Mutating a nanobody against a Burkholderiales DUF2591 protein

The starting design is a 125-residue nanobody, modelled with all three CDRs and a little of its framework against a DUF2591 domain-containing protein from Burkholderiales. Every structure and binding verdict here comes from computation, not experiment.

Target sequence: MKVFELNGVWLDYWVARGHDKIVALPIDGSRQEVGFDYIPCYSTDWSLGGPIIERGKIVLLPPPAHAKDCQWCACSGAYFETIHSMDGAQEGPTPLIAGMRAFVVEKFGEEVPPTIVGDTTDTAAD

Starting nanobody: QVQLQESGGGLVQPGGSLRLSCAASGLVNNIYMMGWFRQAPGKEREFVAMIERFSGRTDYADSVKGRFTISRDNGKNTVYLQMDSLKPEDTAVYYCAAYVLIRPASGGPEVLESWGQGTQVTVSS

The predicted pose of the binder on its target:
């Protein structure tokens, strides 16, 4: 699954994984399972996602003032500060979504494993 | 540095069509957005269309929606503006713009706006 396609609880799950939380797969959208950490709303709550942006020096780029339907762009501070590259840059409908996608790319690359449903379905079909 | 070269302008009758091209060269890998603006005589420059570098999502000024289409080549360094159903009100110099993330020698990252020289589009009977 491309990181660009992540949103909602699945984006927050991968942010949590990159932030070293022990979280369960958010099957049916659940953020909490017994024996696991809660999945924080990183991509919708600035108080949760903002520290990740600040610590990672994630670059946030607004769309130009007149391009109202264009998205925010974000890129990893590690890539831009060290090699002056937008490699792994991500776009999103909000700066927080774009920033969290960029964080996930920094931790895991531009693709993450398919959902557990895809793996379970594929195994069941076999 | 990013250099932009526009082409495709000209004289066309009302209802006609033109296709503008803008080729970017130089530091093209740091472009995150490209688009078109226009300026009619005695008026301020106005937004026409924009395309996102990575997703290819587009936006348009209300005055051109449904008549103009922005697109790009597979390399993502050339953008096009297909202009259909042209009206005399579309007469202007059309400028290509690119939004580039740069690292100056001092200070942090910043956005550089790069502009082409412009191409004249004239719609008259």
């Amino acid at each position: 699954m491309k990181v660009f396609e992540l949103n909602g609880v699945w984006l927050d799950y991968w942010v949590a994984r990159g932030h070293d939380k022990i979280v369960a797969l958010p099957i049916d959208g659940s953020r909490q399972e017994v024996g696991f950490d809660y999945i924080p709303c990183y991509s919708t709550d600035w108080s949760l996602g903002g520290p990740i942006i600040e610590r990672g020096k994630i670059v946030l780029l607004p769309p130009p003032a007149h391009a109202k339907d264009c998205q925010w762009c974000a890129c990893s501070g590690a890539y831009f500060e060290t090699i002056h590259s937008m490699d792994g840059a991500q776009e999103g409908p909000t700066p927080l979504i774009a920033g969290m996608r960029a964080f996930v790319v920094e931790k895991f690359g531009e693709e993450v494993p398919p959902t557990i449903v895809g793996d379970t379905t594929d195994t069941a079909a076999d | 540095q990013v250099q932009l070269q526009e082409s495709g302008g000209g004289l066309v009758q009302p209802g006609g069509s033109l296709r503008l091209s803008c080729a970017a060269s130089g530091l093209v890998n740091n472009i995150y957005m490209m688009g078109w603006f226009r300026q009619a005589p005695g008026k301020e420059r106005e937004f026409v269309a924009m395309i996102e570098r990575f997703s290819g999502r587009t936006d348009y000024a209300d005055s051109v929606k449904g008549r103009f289409t922005i697109s790009r080549d597979n390399g993502k360094n050339t953008v096009y503006l297909q202009m259909d159903s042209l009206k005399p009100e579309d007469t202007a110099v059309y400028y290509c713009a690119a939004y580039v993330l740069i690292r100056p020698a001092s200070g942090g990252p910043e956005v550089l706006e790069s502009w082409g020289q412009g191409t004249q589009v004239t719609v008259s009977s």

Numbering runs sequentially along each chain, not by an antibody scheme, and residues belong to the nanobody unless marked as the target's. Y32 in CDR1 and L101 and P109 in CDR3 cover a hydrophobic patch formed by target V59, L61, C73, F80 and M86. CDR2 lies against target C70, Q71 and E91, while M33, F47 and Y99 meet the target loop around P64 and A67. This design is the first baseline.

Step 1 combines R103L, P109Y and L112T in CDR3. R103 touches target F80 and forms a salt bridge with E81, P109 rests on target V59 and F80, and L112 has no lasting contact. The trio is predicted to improve binding and becomes the baseline. Y109 keeps proline's partners and adds hydrogen bonds to target E81 and the G77 backbone. L103 touches target E81 without the salt bridge, and T112 stays out of contact. The tyrosine plausibly drives the gain, though this step doesn't isolate it.

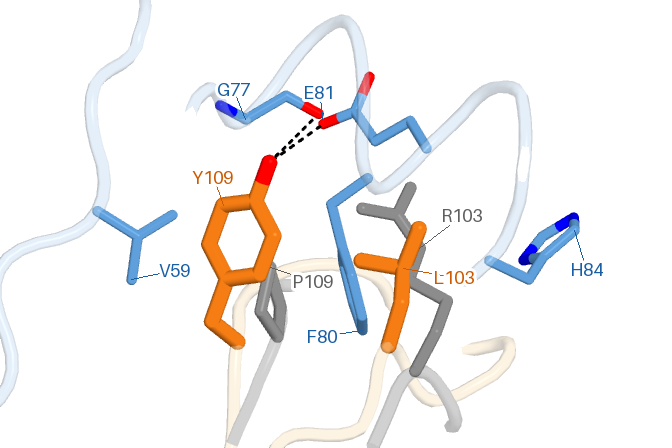
P109Y and R103L beside target V59, G77, F80 and E81, with old side chains gray, new ones orange and target residues blue. Here and below, any dashes link polar atoms that lie close in one sampled model; a bond that most other predictions lack is treated as absent in the text.

Step 2 tries Y109N, replacing the ring that lies across target V59, F80 and E81. It is predicted to weaken binding. Asparagine touches only target V59 and makes neither hydrogen bond, so a polar group apparently needs tyrosine's reach to be useful here.

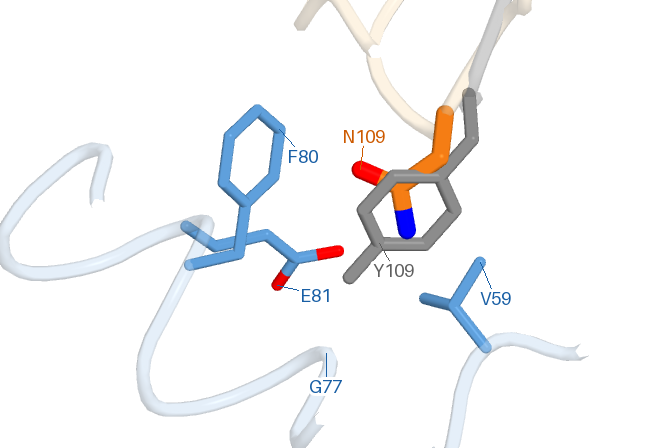
Y109N with target V59, G77, F80 and E81.

Step 3 is F54G, removing a CDR2 ring that contacts target C73, M86, A89 and E91. Predicted binding is about the same, and the baseline stays. The backbone hydrogen bond to target E91 survives, while neighboring R53 gains contact with target M86 and a salt bridge to D87, which may offset the lost packing.

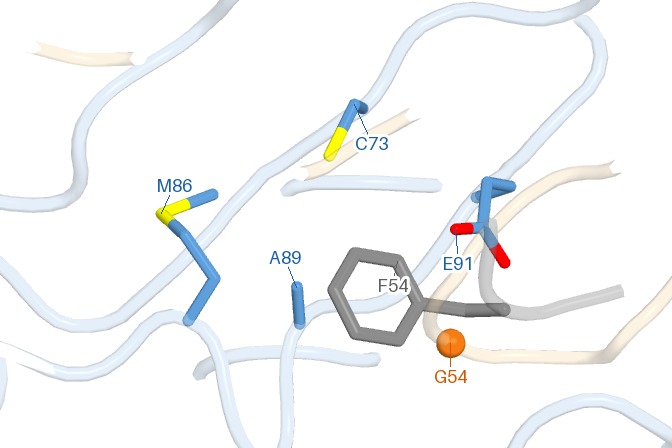
F54G with target C73, M86, A89 and E91.

Step 4 makes R53A, F54E and I102W. F54 has the contacts just described, while R53 only grazes target E91 and I102 grazes target F80. The calculation strongly disfavors the set. It finds no reliable pose, so there are no new contacts to interpret. Putting an acid near target E91 while deleting a positive charge is one possible cause.

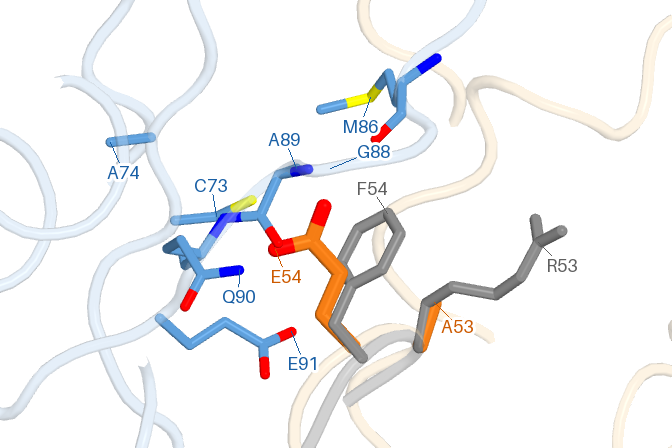
F54E and R53A, laid onto the earlier design's pose, near target C73, M86, A89 and E91.

Step 5 brings together Y32M, L101I and Y109I. Y32 sits on target L61, C73 and M86, L101 on target V59, L61, F80 and M86, and Y109 against the target helix carrying F80 and E81. This is a far poorer predicted binder, with no dependable placement. All the replacements are hydrophobic, which suggests that the patch also demands particular shapes.

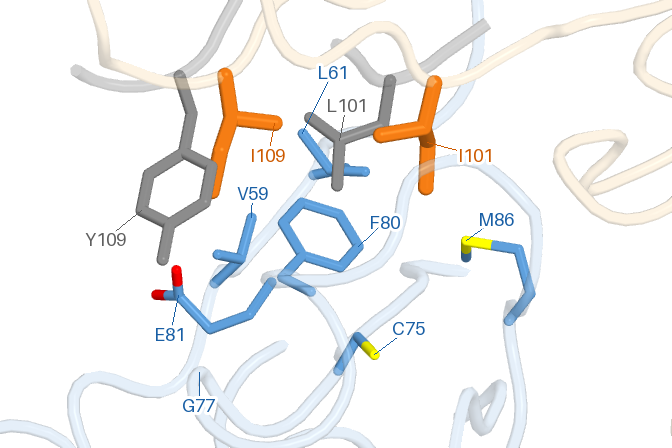
L101I and Y109I with target V59, L61, F80, E81 and M86.

Step 6 tests Y32W, L103R and Y109F, changing the tyrosine on target L61, C73 and M86 and two residues touching target E81. Together they are predicted to impair binding severely. W32 additionally reaches target P62 and P63, and R103 restores its salt bridge, but F109 lacks the hydroxyl for either hydrogen bond. That loss or the bulk of tryptophan may outweigh the added contacts.

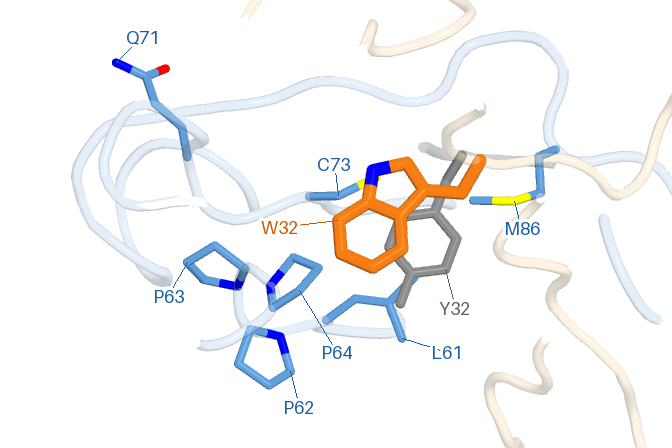
Y32W with target L61, P62, P63, C73 and M86.

Step 7 introduces F54V, I102E and L103V. F54 spans target C73, M86, A89 and E91, I102 brushes target F80, and L103 touches target E81. Predicted binding is essentially unchanged, so the baseline holds. V54 retains target A89 and E91, while E102 and V103 make no persistent contact. R53 again picks up target M86 and D87, apparently compensating for a smaller neighbor.

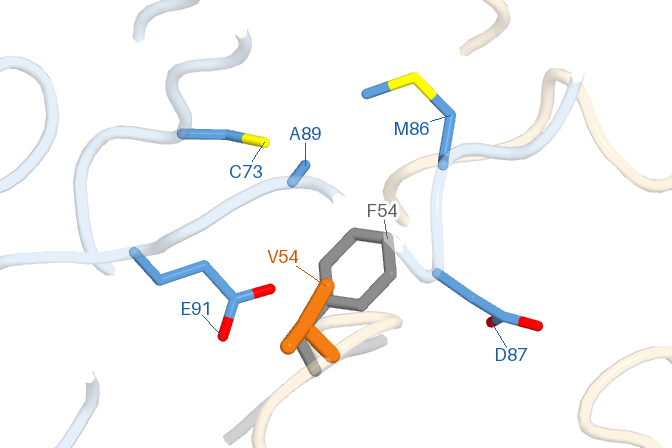
F54V with target C73, M86, D87, A89 and E91.

Step 8 is E52S. This CDR2 glutamate lies against target C70 and hydrogen-bonds to Q71, with its charge close to target E91. The mutation is predicted to boost binding and joins the baseline. Serine gives up the bonds to target Q71 but forms one to E91, and R53 gains its salt bridge to target D87. The likely benefit is replacing repulsion between two acids with a hydrogen bond.

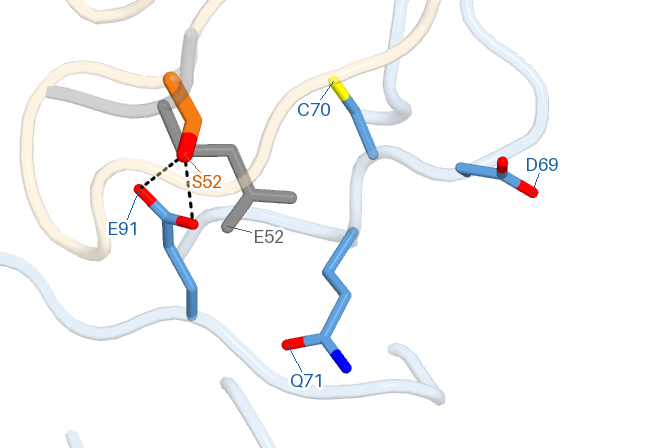
E52S with target D69, C70, Q71 and E91.

Step 9 makes L101I alone, where leucine nestles among target V59, L61, F80 and M86. It is predicted to diminish binding sharply. Isoleucine loses target V59, and over in CDR2, R53 parts from target D87 and F54 from target E91. The two side chains are isomers, so branching closer to the backbone probably spoils the fit and may shift the whole nanobody.

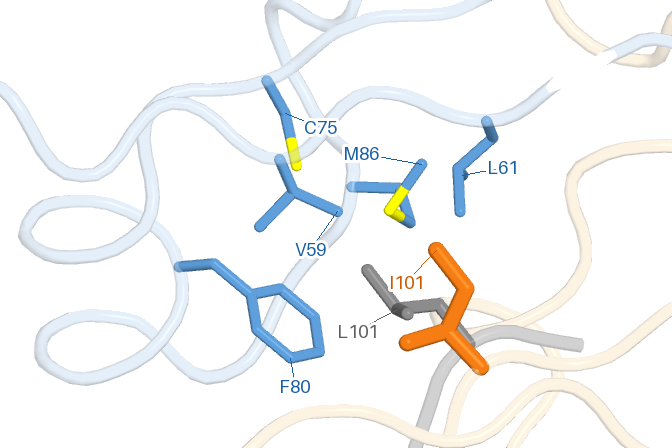
L101I with target V59, L61, F80 and M86.

Step 10 combines D59N, L101I and Y109N. D59 in CDR2 hydrogen-bonds to the backbone of target K68 and D69, near the latter's negative charge, while L101 and Y109 share target V59 and F80. The result is a much poorer predicted binder. N59 keeps the bond to target D69 without the repulsion, but I101 loses target V59 and M86, and N109 hardly reaches the surface. Both CDR3 mutations are disfavored alone, so they could mask any benefit from D59N.

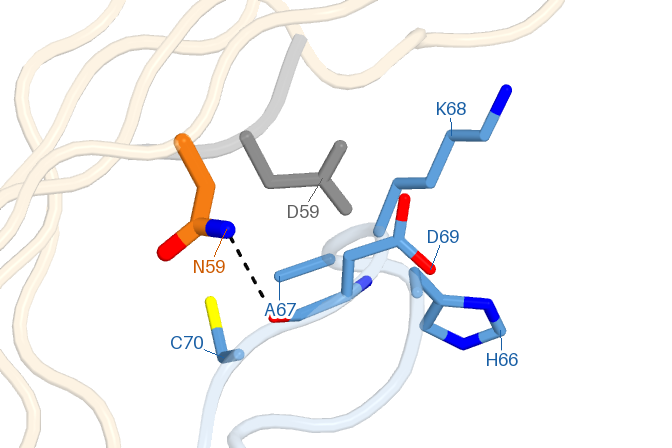
D59N with target A67, K68, D69 and C70.

Step 11 tries S52Y, F54V and Y99F. S52 hydrogen-bonds to target E91, F54 covers target C73, M86, A89 and E91, and Y99 leans on target P64. The calculation favors the combination, which becomes the baseline. Y52 lies along target Q71, C73 and E91 and bonds to the Q71 backbone. V54 meets target D87 and A89, R53 takes up target M86, and F99 stays on target P64. Tyrosine may help by recovering glutamate's reach without its charge, but the credit can't be divided.

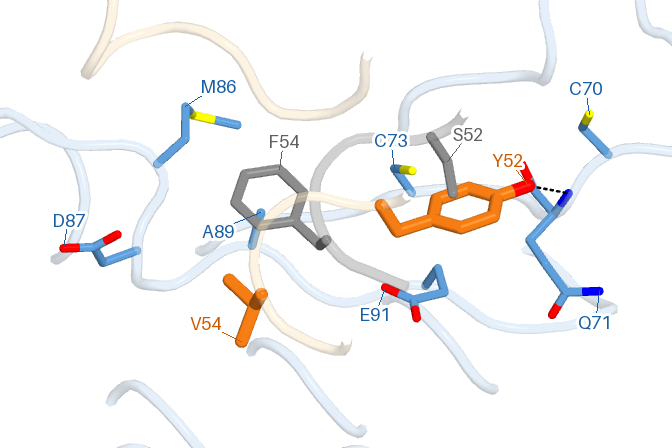
F54V and S52Y with target Q71, C73, M86, D87, A89 and E91.

Step 12 makes Y32A, R53S and Y109N. Y32 covers target L61, C73 and M86, R53 holds target M86 and D87, and Y109 bonds to target G77 and E81. These mutations are predicted to weaken binding greatly. A32 keeps only target C73, and the other two have no stable contact. Shortening a contact residue in every CDR probably removes too much interface.

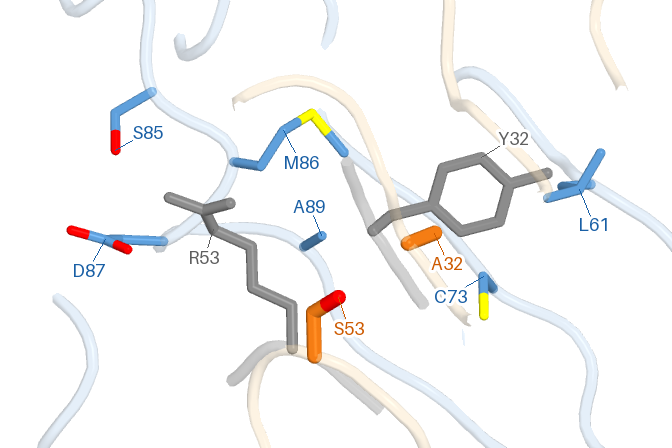
Y32A and R53S with target L61, C73, M86 and D87.

Step 13 is S55I, at a CDR2 serine that touches target F4 and hydrogen-bonds to E91. It is predicted to impair binding. Isoleucine touches both residues but has no hydroxyl, so it likely crowds the carboxylate without offering it a partner.

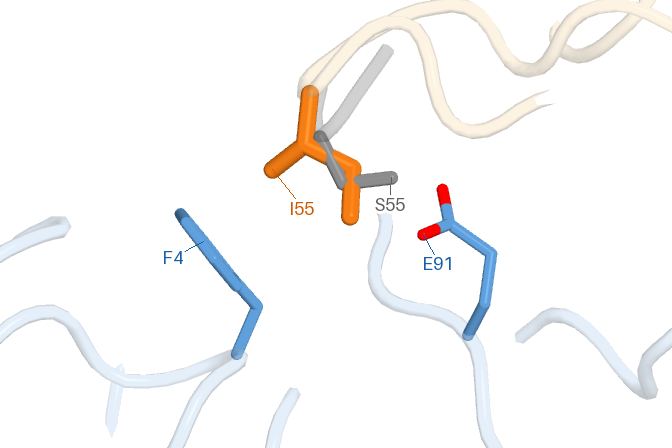
S55I with target F4 and E91.

Step 14 tests Y52S, R53Q and Y109F. Y52 lies on target Q71, C73 and E91, R53 pairs with target D87, and Y109 bonds to target G77 and E81. The variant is a poorer predicted binder. S52 returns to its bond with target E91, Q53 makes no lasting contact, and F109 keeps the ring packing without the hydrogen bonds. Any of these losses could contribute.

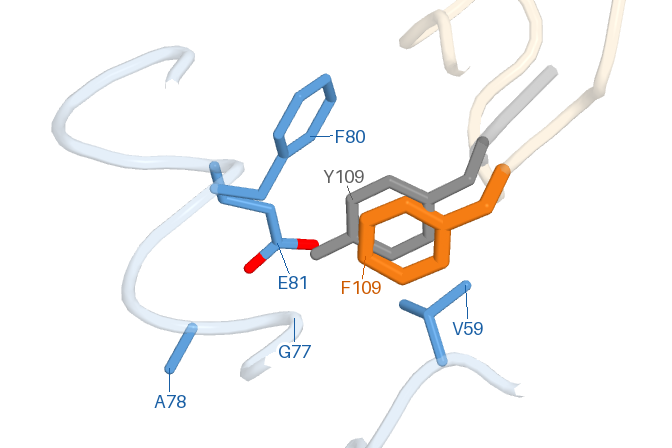
Y109F with target V59, G77, F80 and E81.

Step 15 introduces Y52E, V54T and L103E. Y52 contacts target Q71, C73 and E91, V54 contacts target D87 and A89, and L103 contacts target E81. The set is heavily disfavored by the calculation. T54 finds hydrogen bonds to target A89 and E91, but E52 now sits by target E91 and E103 by target E81. Charge repulsion is the likely problem, in keeping with step 8.

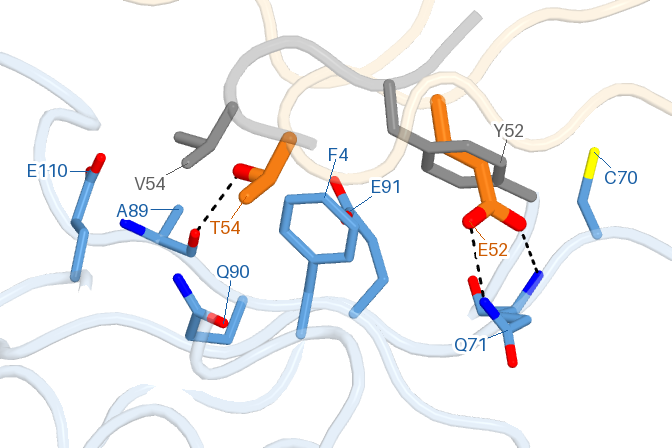
Y52E and V54T with target F4, Q71, A89 and E91.

Step 16 replaces three tyrosines through Y32F, Y52S and Y109P. Y32 rests on target L61, C73 and M86, Y52 bonds to target Q71, and Y109 bonds to target G77 and E81. This is predicted to diminish binding substantially. F32 keeps the same partners, S52 holds only target E91, and P109 touches target V59 and F80 without hydrogen bonds. N29 also loses its backbone bond to target M86. The two reversions may explain much of the drop, leaving the effect of Y32F unresolved.

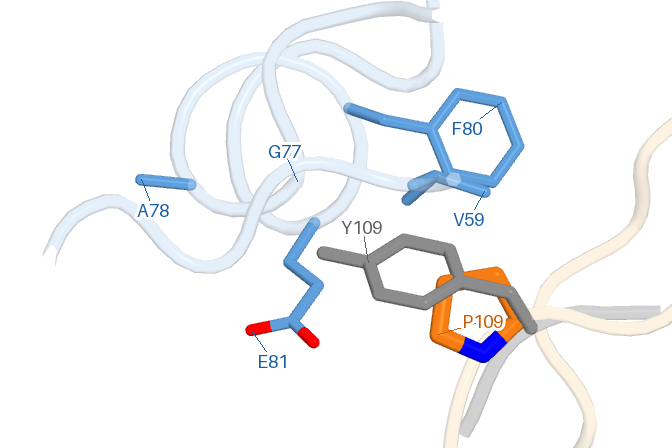
Y109P with target V59, G77, F80 and E81.

Step 17 combines I31L, Y32S and R57Y. I31 skims target M86, Y32 fills the space over target L61, C73 and M86, and R57 touches target Q71. The outcome is a far poorer predicted binder. L31 and Y57 keep their predecessors' contacts, whereas S32 scarcely reaches the patch. That makes the missing ring the main suspect, although it isn't tested alone.

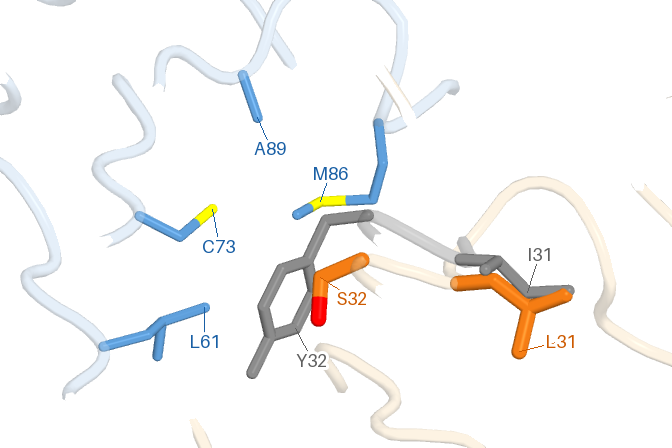
Y32S and I31L with target L61, C73, M86 and A89.

Step 18 makes Y32N, D59L and Y109R. Y32 sits on target L61, C73 and M86, Y109 sits on target V59, G77 and F80, and D59 by now only brushes target C70 and Q71. The mutations are predicted to weaken binding drastically. No trustworthy pose emerges, so contacts can't explain the result, but swapping both rings for polar side chains plausibly leaves the hydrophobic patch poorly covered.

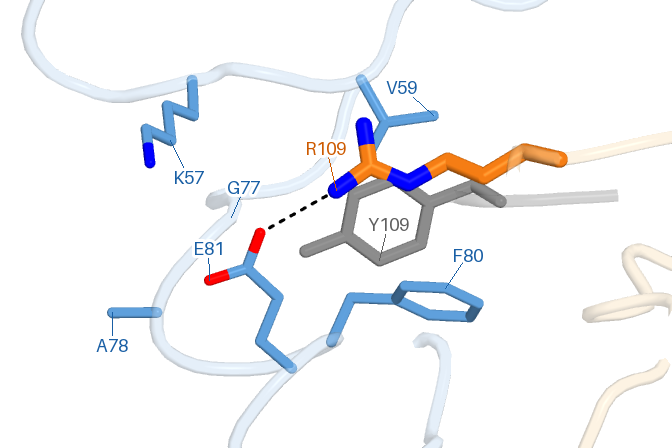
Y109R with target K57, V59, G77, F80 and E81.

The best design overall is the baseline from step 11, a far better predicted binder than the start. It carries E52Y, F54V, Y99F, R103L, P109Y and L112T, accumulated in steps 1, 8 and 11.

Final nanobody: QVQLQESGGGLVQPGGSLRLSCAASGLVNNIYMMGWFRQAPGKEREFVAMIYRVSGRTDYADSVKGRFTISRDNGKNTVYLQMDSLKPEDTAVYYCAAFVLILPASGGYEVTESWGQGTQVTVSS

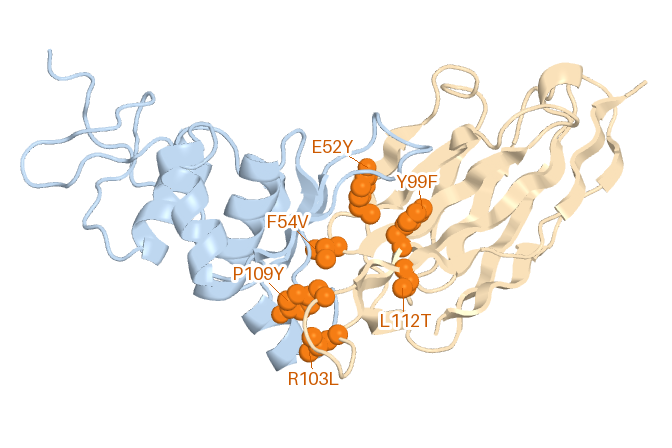
The whole final complex, with the target pale blue, the nanobody pale orange and side chains that differ from the start as orange spheres.

The predictions favor a binder that covers target V59, L61, C73, F80 and M86 with closely fitting side chains. That means leucine at 101, where even isoleucine is strongly disfavored, and tyrosine at 109, whose ring packs while its hydroxyl reaches target G77 and E81. Tyrosine also looks preferred at 32, though every replacement there comes with other mutations.

Around target D87 and E91, the calculation favors an uncharged hydrogen-bonding residue at 52, serine at 55 and probably arginine at 53. Position 54 can be small, apparently because R53 takes over the contact with target M86. The things to avoid, by these predictions, are shrinking or reshaping the residues on the hydrophobic patch, removing the hydroxyls that partner target E81 and E91, and placing acidic side chains next to those two glutamates.